# A minibinder against an SOS-response transcriptional repressor

At the very end of the target chain sat a phenylalanine, an oily ring on a loop at the rim of the binding site. The target was an SOS-response transcriptional repressor, or possibly one domain of it, and its partner was an 89-residue minibinder. Every structure and binding effect described here was computed, not measured.

Target sequence: MRNFKLKAFFTQNGIKLKDVAKDLKITESTFSQKINRKNGKDFTTREIKYLCEKYNLSSDNYFF

Starting binder: DNPDDLEIILRPLGDGGTVLAIARNFKTGVTVPVTILFIPRGDRSVFIVRPAPSAKDPRAVRRFAEENRRRMRMVFREIRHKRVTIEIQ

Here is the predicted structure of the unmutated complex.
Amino acid sequence: MRNFKLKAFFTQNGIKLKDVAKDLKITESTFSQKINRKNGKDFTTREIKYLCEKYNLSSDNYFF
Amino acid sequence: DNPDDLEIILRPLGDGGTVLAIARNFKTGVTVPVTILFIPRGDRSVFIVRPAPSAKDPRAVRRFAEENRRRMRMVFREIRHKRVTIEIQ
């Protein structure tokens, strides 16, 4: 459950999903769906690159 | 080759490194469905790319992948921060 780790990371660090969604230029609802893997909403390589660079995340641990 | 011309939407299939993906080239407008298998090899990663089972024209998908091989390598290298080899099947 790779995206469960991502959700836990944001919660543990006090990062609001609303703010992350704004940075990605998507709605909070869309971002929530991508994290929860709902309705065929998946991350793009651009989104993955942004998140890994901004939050210093290992793509292996969080997206693959 | 500009990696920003290519965007890949990744749906992990939950079976250890297999991803169903939609690859789109913004310059040509062409979109293809592929299956990508990620194989880590220490300090590098091998991505095996093949037409997805849903592909209606697998040869066209392979041609797209060959035309975009360098772009795919650049995209995944930026994300993985490791050497990347693209193998098209």
């Amino acid at each position: 459950m790779r995206n469960f780790k991502l959700k836990a990371f944001f919660t543990q660090n006090g990062i609001k999903l609303k703010d992350v969604a704004k940075d990605l230029k998507i709605t909070e609802s869309t971002f929530s769906q991508k994290i929860n893997r709902k309705n065929g909403k998946d991350f793009t390589t651009r989104e993955i690159k942004y998140l890994c660079e901004k939050y210093n995340l290992s793509s292996d641990n969080y997206f693959f | 080759d500009n990696p920003d011309d290519l965007e890949i939407i990744l749906r992990p299939l939950g079976d250890g490194g297999t991803v169903l993906a939609i690859a789109r080239n913004f310059k040509t407008g062409v979109t293809v469905p592929v299956t990508i298998l990620f194989i880590p090899r220490g300090d590098r990663s091998v991505f095996i790319v093949r037409p997805a089972p849903s592909a209606k024209d697998p040869r066209a998908v392979r041609r797209f992948a060959e035309e975009n091989r360098r772009r795919m390598r650049m995209v995944f290298r930026e994300i993985r921060h490791k050497r990347v080899t693209i193998e098209i099947q």

In the starting model, the binder's first strand ran along target residues Asp42 to Arg46, pairing backbone to backbone with Phe43 and Thr45. The binder's helix lay against the target's Thr45, Ile48, Lys49 and Asp60, while binder residues Phe38, Phe47 and Phe76 met that terminal ring, Phe64. Each design below made one edit to the template, meaning the best binder up to that point.

## The first strand and nearby loops

When glutamine in place of the binder's Ile8 was modeled, the complex was destabilized. On the first strand, Ile8 had rested against the target's Thr45 and hydrogen-bonded to it through the backbone. The variant could not be placed reliably, so its contacts were unknown, but a flexible, polar glutamine may have supported the strand less well than a branched isoleucine.

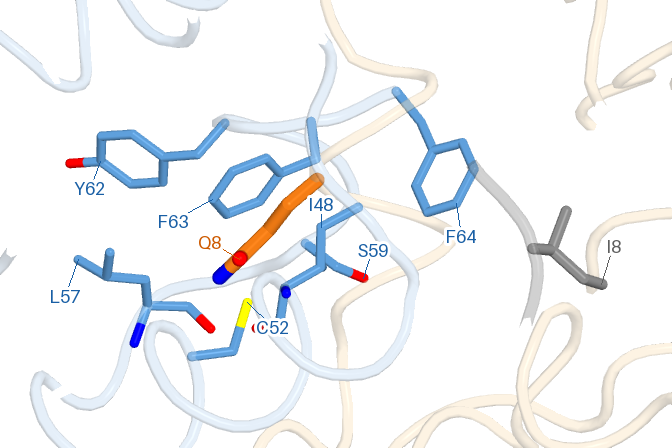
Glutamine (orange) in place of Ile8 (gray), laid onto the earlier design's pose, with target residues including Ile48, Phe63 and Phe64 in blue. The close-ups each come from a single predicted structure, whose polar contacts are dashed; the text counts only contacts that most of the models share.

Per the model, threonine in place of Ile9 probably enhanced recognition of the target. Both side chains lay against the target's Asp42, and binder Ile79 lost its contact with target Thr45, so the contacts did not explain the gain. This design became the template.

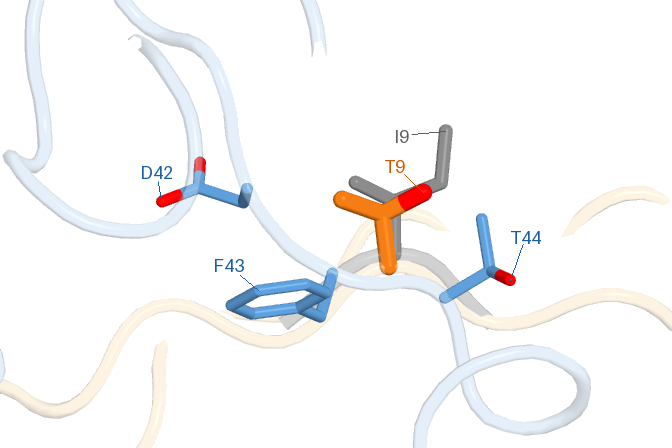
Threonine in place of Ile9, beside target Asp42, Phe43 and Thr44.

Binding was evaluated for proline in place of Asp4, and the edit was predicted to hurt. In the loop before the strand, the backbone of Asp4 had hydrogen-bonded to the target's Arg46, whereas proline made no lasting contact. Its ring may have kept the loop from taking the necessary shape.

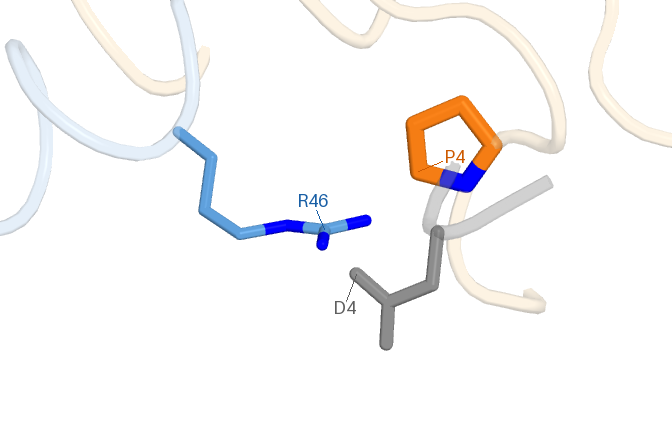
Proline in place of Asp4, with target Arg46.

Modeling suggested that, with tyrosine in place of Leu10, the binder lost a great deal of affinity. This strand leucine had paired with the backbone of target Phe43 and nestled against Thr45, Ile48 and Phe64. No trustworthy arrangement emerged for the variant, perhaps because the ring was too bulky for that space.

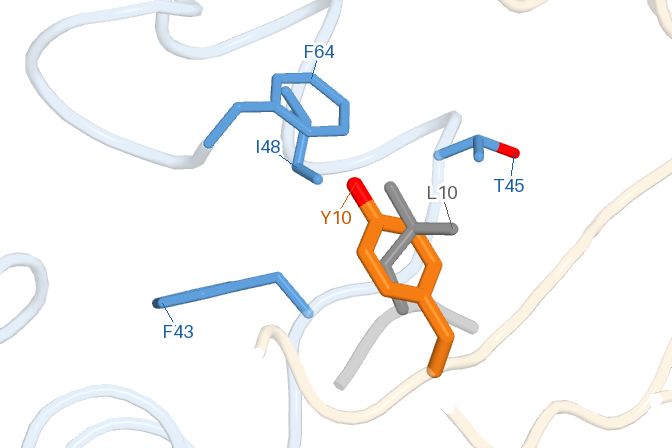
Tyrosine in place of Leu10, with target Phe43, Thr45, Ile48 and Phe64.

Tyrosine in place of Pro12 yielded a binder expected to grip the target less firmly than the template did. Farther along the strand, Pro12 had leaned on the target's Arg37. The variant's position was uncertain, leaving only the inference that a compact, rigid residue suited this spot better.

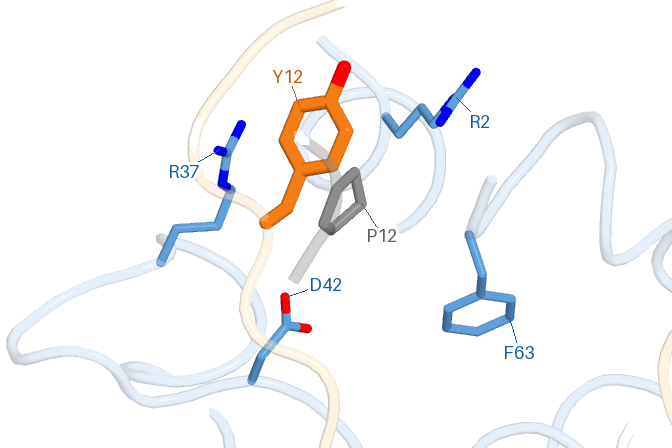
Tyrosine in place of Pro12, with target Arg2, Arg37, Asp42 and Phe63.

There was reason to expect that tryptophan in place of Phe26 made binding neither stronger nor weaker. This loop phenylalanine had only grazed the target's Arg46, and tryptophan found no consistent partner, which suggested a peripheral position. A salt bridge between binder Lys82 and target Asp60 also disappeared. The template kept Phe26.

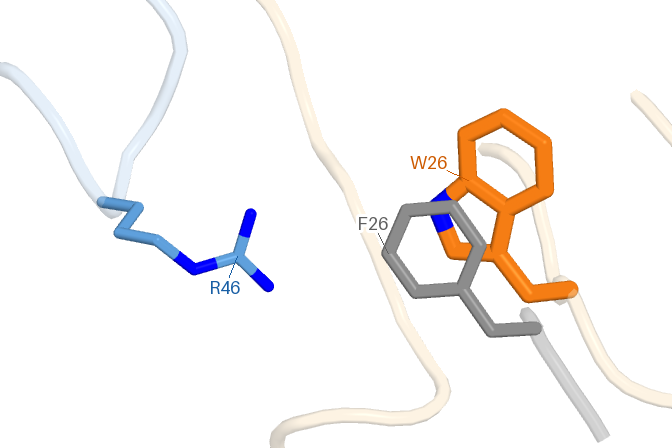
Tryptophan in place of Phe26, with target Arg46.

## Around the target's terminal phenylalanine

When phenylalanine in place of the binder's Val19 was modeled, the complex was greatly stabilized. From the second strand, valine had scarcely reached the target's Phe64, but the larger ring settled against it, plausibly filling out the aromatic cluster there. Elsewhere, binder Glu7 gained a hydrogen bond to target Thr44, and target Thr45 regained contact with binder Ile79 while losing it with Leu10. Phe19 joined Thr9 in the template.

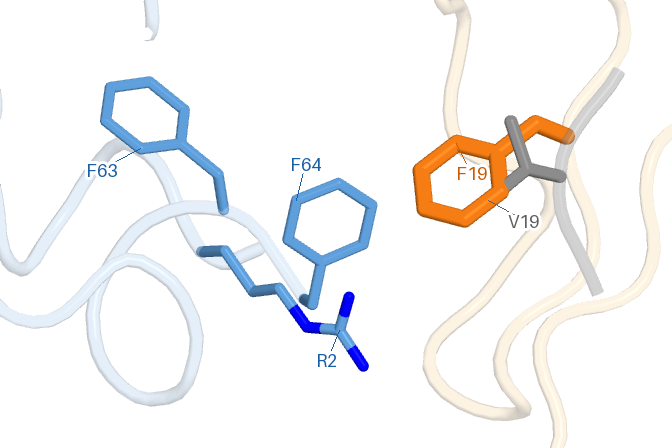
Phenylalanine in place of Val19, with target Arg2, Phe63 and Phe64.

Per the model, tyrosine in place of Leu10, now on this new template, probably impaired recognition severely. Leucine had touched target Phe64 and paired with the backbone of Phe43. Tyrosine reached the target's Thr45, Ile48 and Phe64 and hydrogen-bonded to the backbone of Phe63, but the pairing with Phe43 vanished, as did the bond from binder Glu7 to target Thr44. The added contacts apparently could not make up for a disturbed strand.

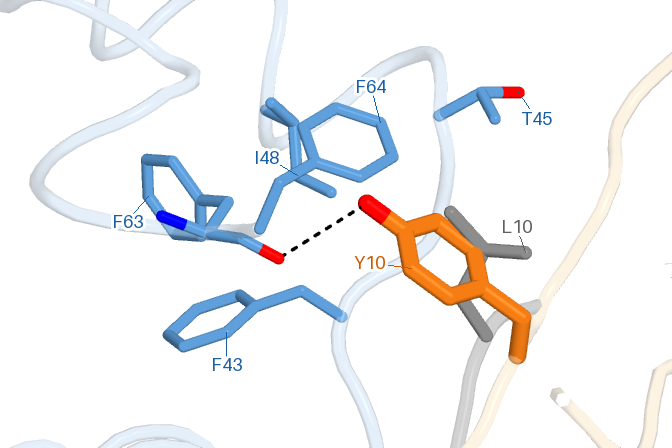
Tyrosine in place of Leu10, among target Phe43, Thr45, Ile48, Phe63 and Phe64.

Binding was computed for phenylalanine in place of Leu10, which hurt it badly. This ring also met the target's Thr45, Ile48 and Phe64, and the backbone bond to Phe43 was again missing. Since phenylalanine lacks tyrosine's hydroxyl, aromatic bulk was the likelier problem for both.

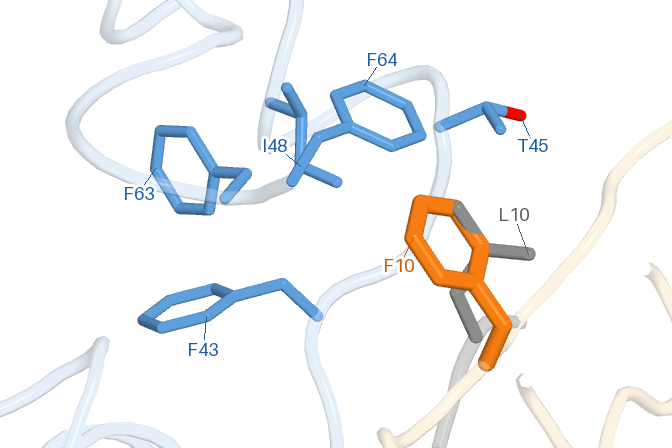
Phenylalanine in place of Leu10, among target Phe43, Thr45, Ile48, Phe63 and Phe64.

## The helix and the strand's edge

Modeling suggested that, with tyrosine in place of Val75, the binder lost much of its affinity. This helix valine had sat against the target's Thr45, a residue also held by the first strand. The variant gave no dependable complex, and a large ring may simply have crowded that junction.

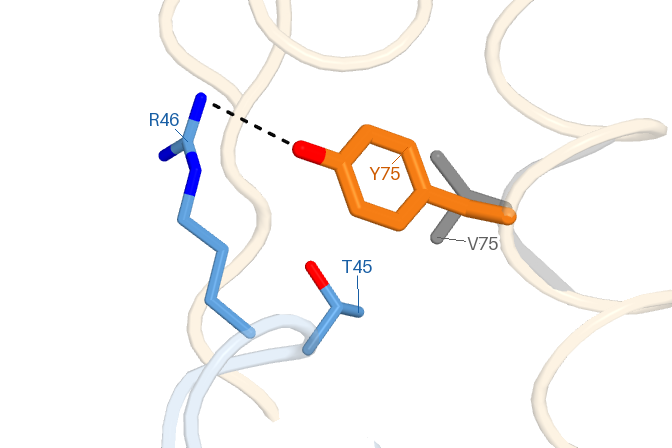
Tyrosine in place of Val75, with target Thr45 and Arg46.

Threonine in place of Arg80 yielded a binder predicted to grip more firmly than the template. The helix gave up arginine's salt bridge to target Asp60, while threonine kept the contact with Phe64. Binder Phe38 now touched Asp60, and binder Asp15 formed a salt bridge with target Arg37, although the hydrogen bond from Glu7 to the target's Thr44 was lost. The benefit may therefore have come indirectly, through adjustments around the shorter side chain. Thr80 was carried forward.

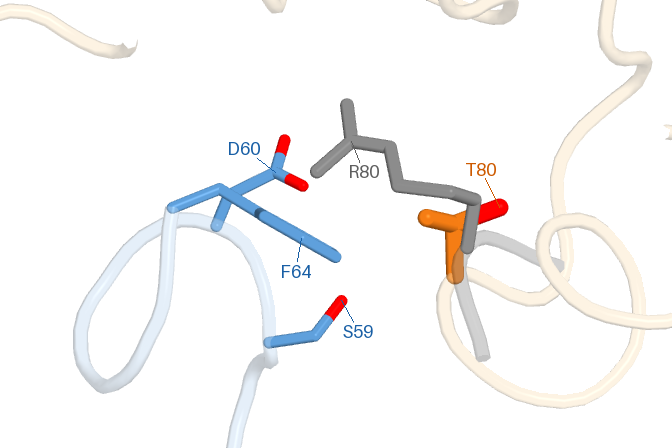
Threonine in place of Arg80, with target Ser59, Asp60 and Phe64.

There was reason to expect that isoleucine in place of Thr9, restoring the starting residue, left binding about as strong as before. Either side chain rested on target Asp42, and the backbone of binder Asp15 gained a hydrogen bond to target Arg2. Threonine's earlier advantage thus seemed to depend on the rest of the sequence. The template retained Thr9.

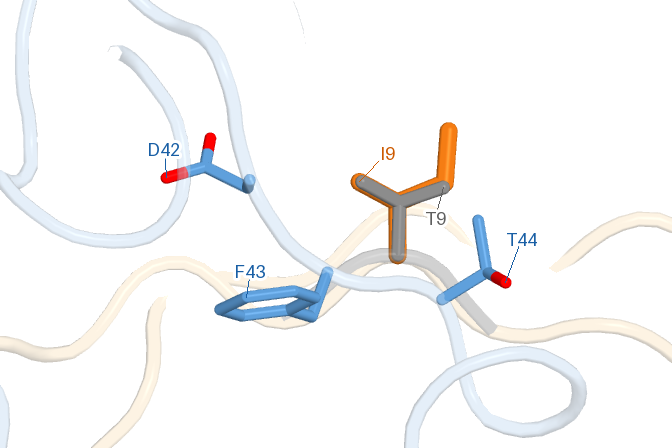
Isoleucine in place of Thr9, beside target Asp42, Phe43 and Thr44.

When proline in place of Ile79 was modeled, the complex was strongly destabilized. Isoleucine had spanned the target's Thr45, Ile48, Lys49 and Phe64, with its backbone hydrogen-bonded to Ser59. Proline touched only target Cys52. The edit removed a broad hydrophobic contact and may also have distorted the helix, since proline cannot donate a backbone hydrogen bond.

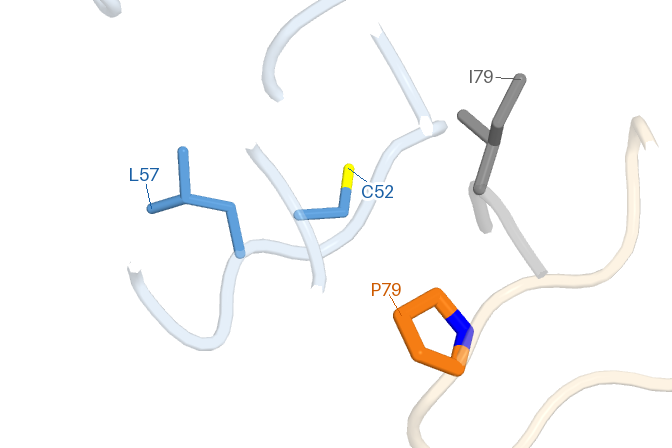
Proline in place of Ile79, with the old binder laid onto the new pose and target Cys52 and Leu57 drawn.

## Along the target's Asp42 to Arg46

Per the model, serine in place of the binder's Asp4 probably left recognition intact. Serine preserved the backbone hydrogen bond to target Arg46 that proline had lost, suggesting that loop shape mattered more here than negative charge. Asp4 stayed in the template.

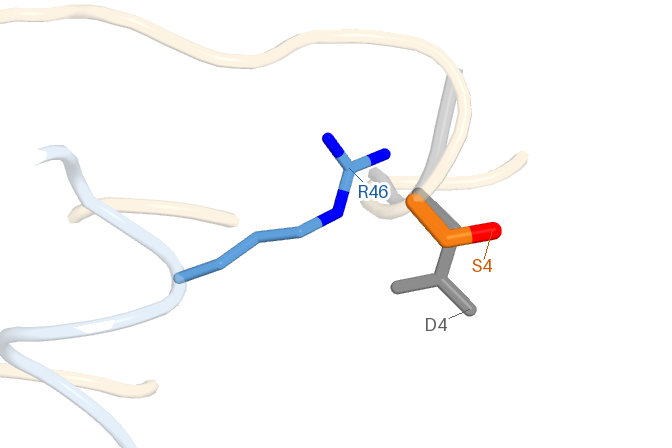
Serine in place of Asp4, with target Arg46.

Binding was evaluated for aspartate in place of Arg11, and the predicted harm was large. The strand's arginine had formed a salt bridge with target Asp42, whereas aspartate put a second negative charge beside it, where repulsion was likely. The bridge from binder Asp15 to target Arg37 disappeared as well.

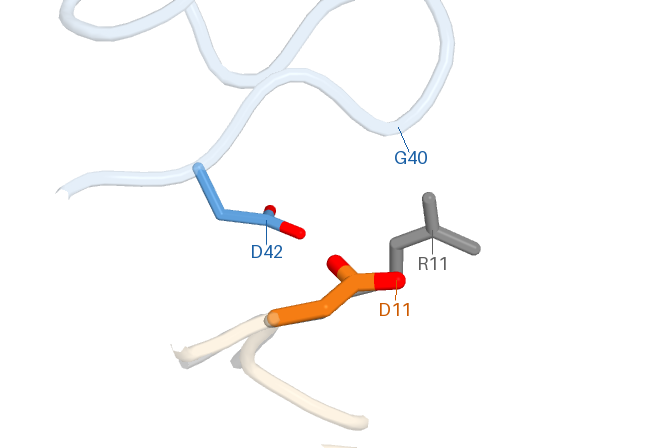
Aspartate in place of Arg11, with target Gly40 and Asp42.

Modeling suggested that, with histidine in place of Ile8, the binder's affinity fell sharply. Isoleucine had both touched and hydrogen-bonded to target Thr45, but the variant found no convincing placement. As with glutamine, a more polar residue without isoleucine's branching near the backbone may have unsettled the strand.

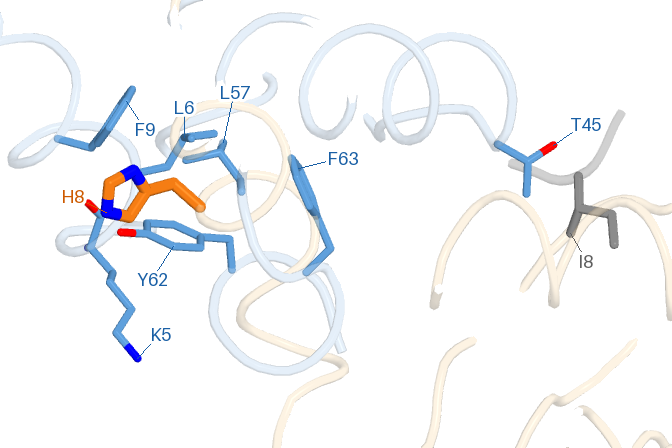
Histidine in place of Ile8, laid onto the earlier design's pose, with target residues including Thr45, Tyr62 and Phe63.

## The whole interface

The best design carried threonine in place of Ile9, phenylalanine in place of Val19 and threonine in place of Arg80. It was predicted to bind far better than the starting binder, and its interface was modeled with confidence.

Final binder: DNPDDLEITLRPLGDGGTFLAIARNFKTGVTVPVTILFIPRGDRSVFIVRPAPSAKDPRAVRRFAEENRRRMRMVFREITHKRVTIEIQ

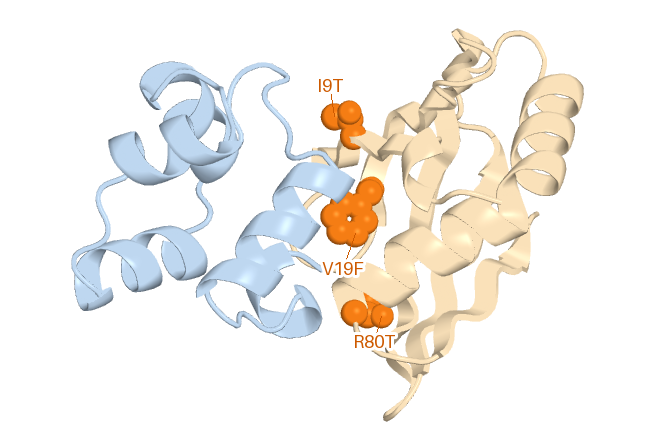
The final complex, with the target pale blue, the binder pale orange and the side chains that differ from the start as orange spheres.

The predictions favored a binder strand paired with the backbone of target Phe43 and Thr45. That strand did best with isoleucine at position 8, leucine at 10, a positive arginine at 11 facing target Asp42, and proline at 12. Position 9 accepted threonine or isoleucine in the final setting, while the loops tolerated aspartate or serine at 4 and phenylalanine or tryptophan at 26.

Around the target's Phe64, the models preferred an aromatic ring at binder position 19, alongside Phe38, Phe47 and Phe76. On the helix they favored a compact valine at 75, a hydrophobic isoleucine at 79 and threonine over arginine at 80. They argued against aromatic rings at 10, tyrosine at 12 or 75, glutamine or histidine at 8, proline at 4 or 79, and a negative charge at 11.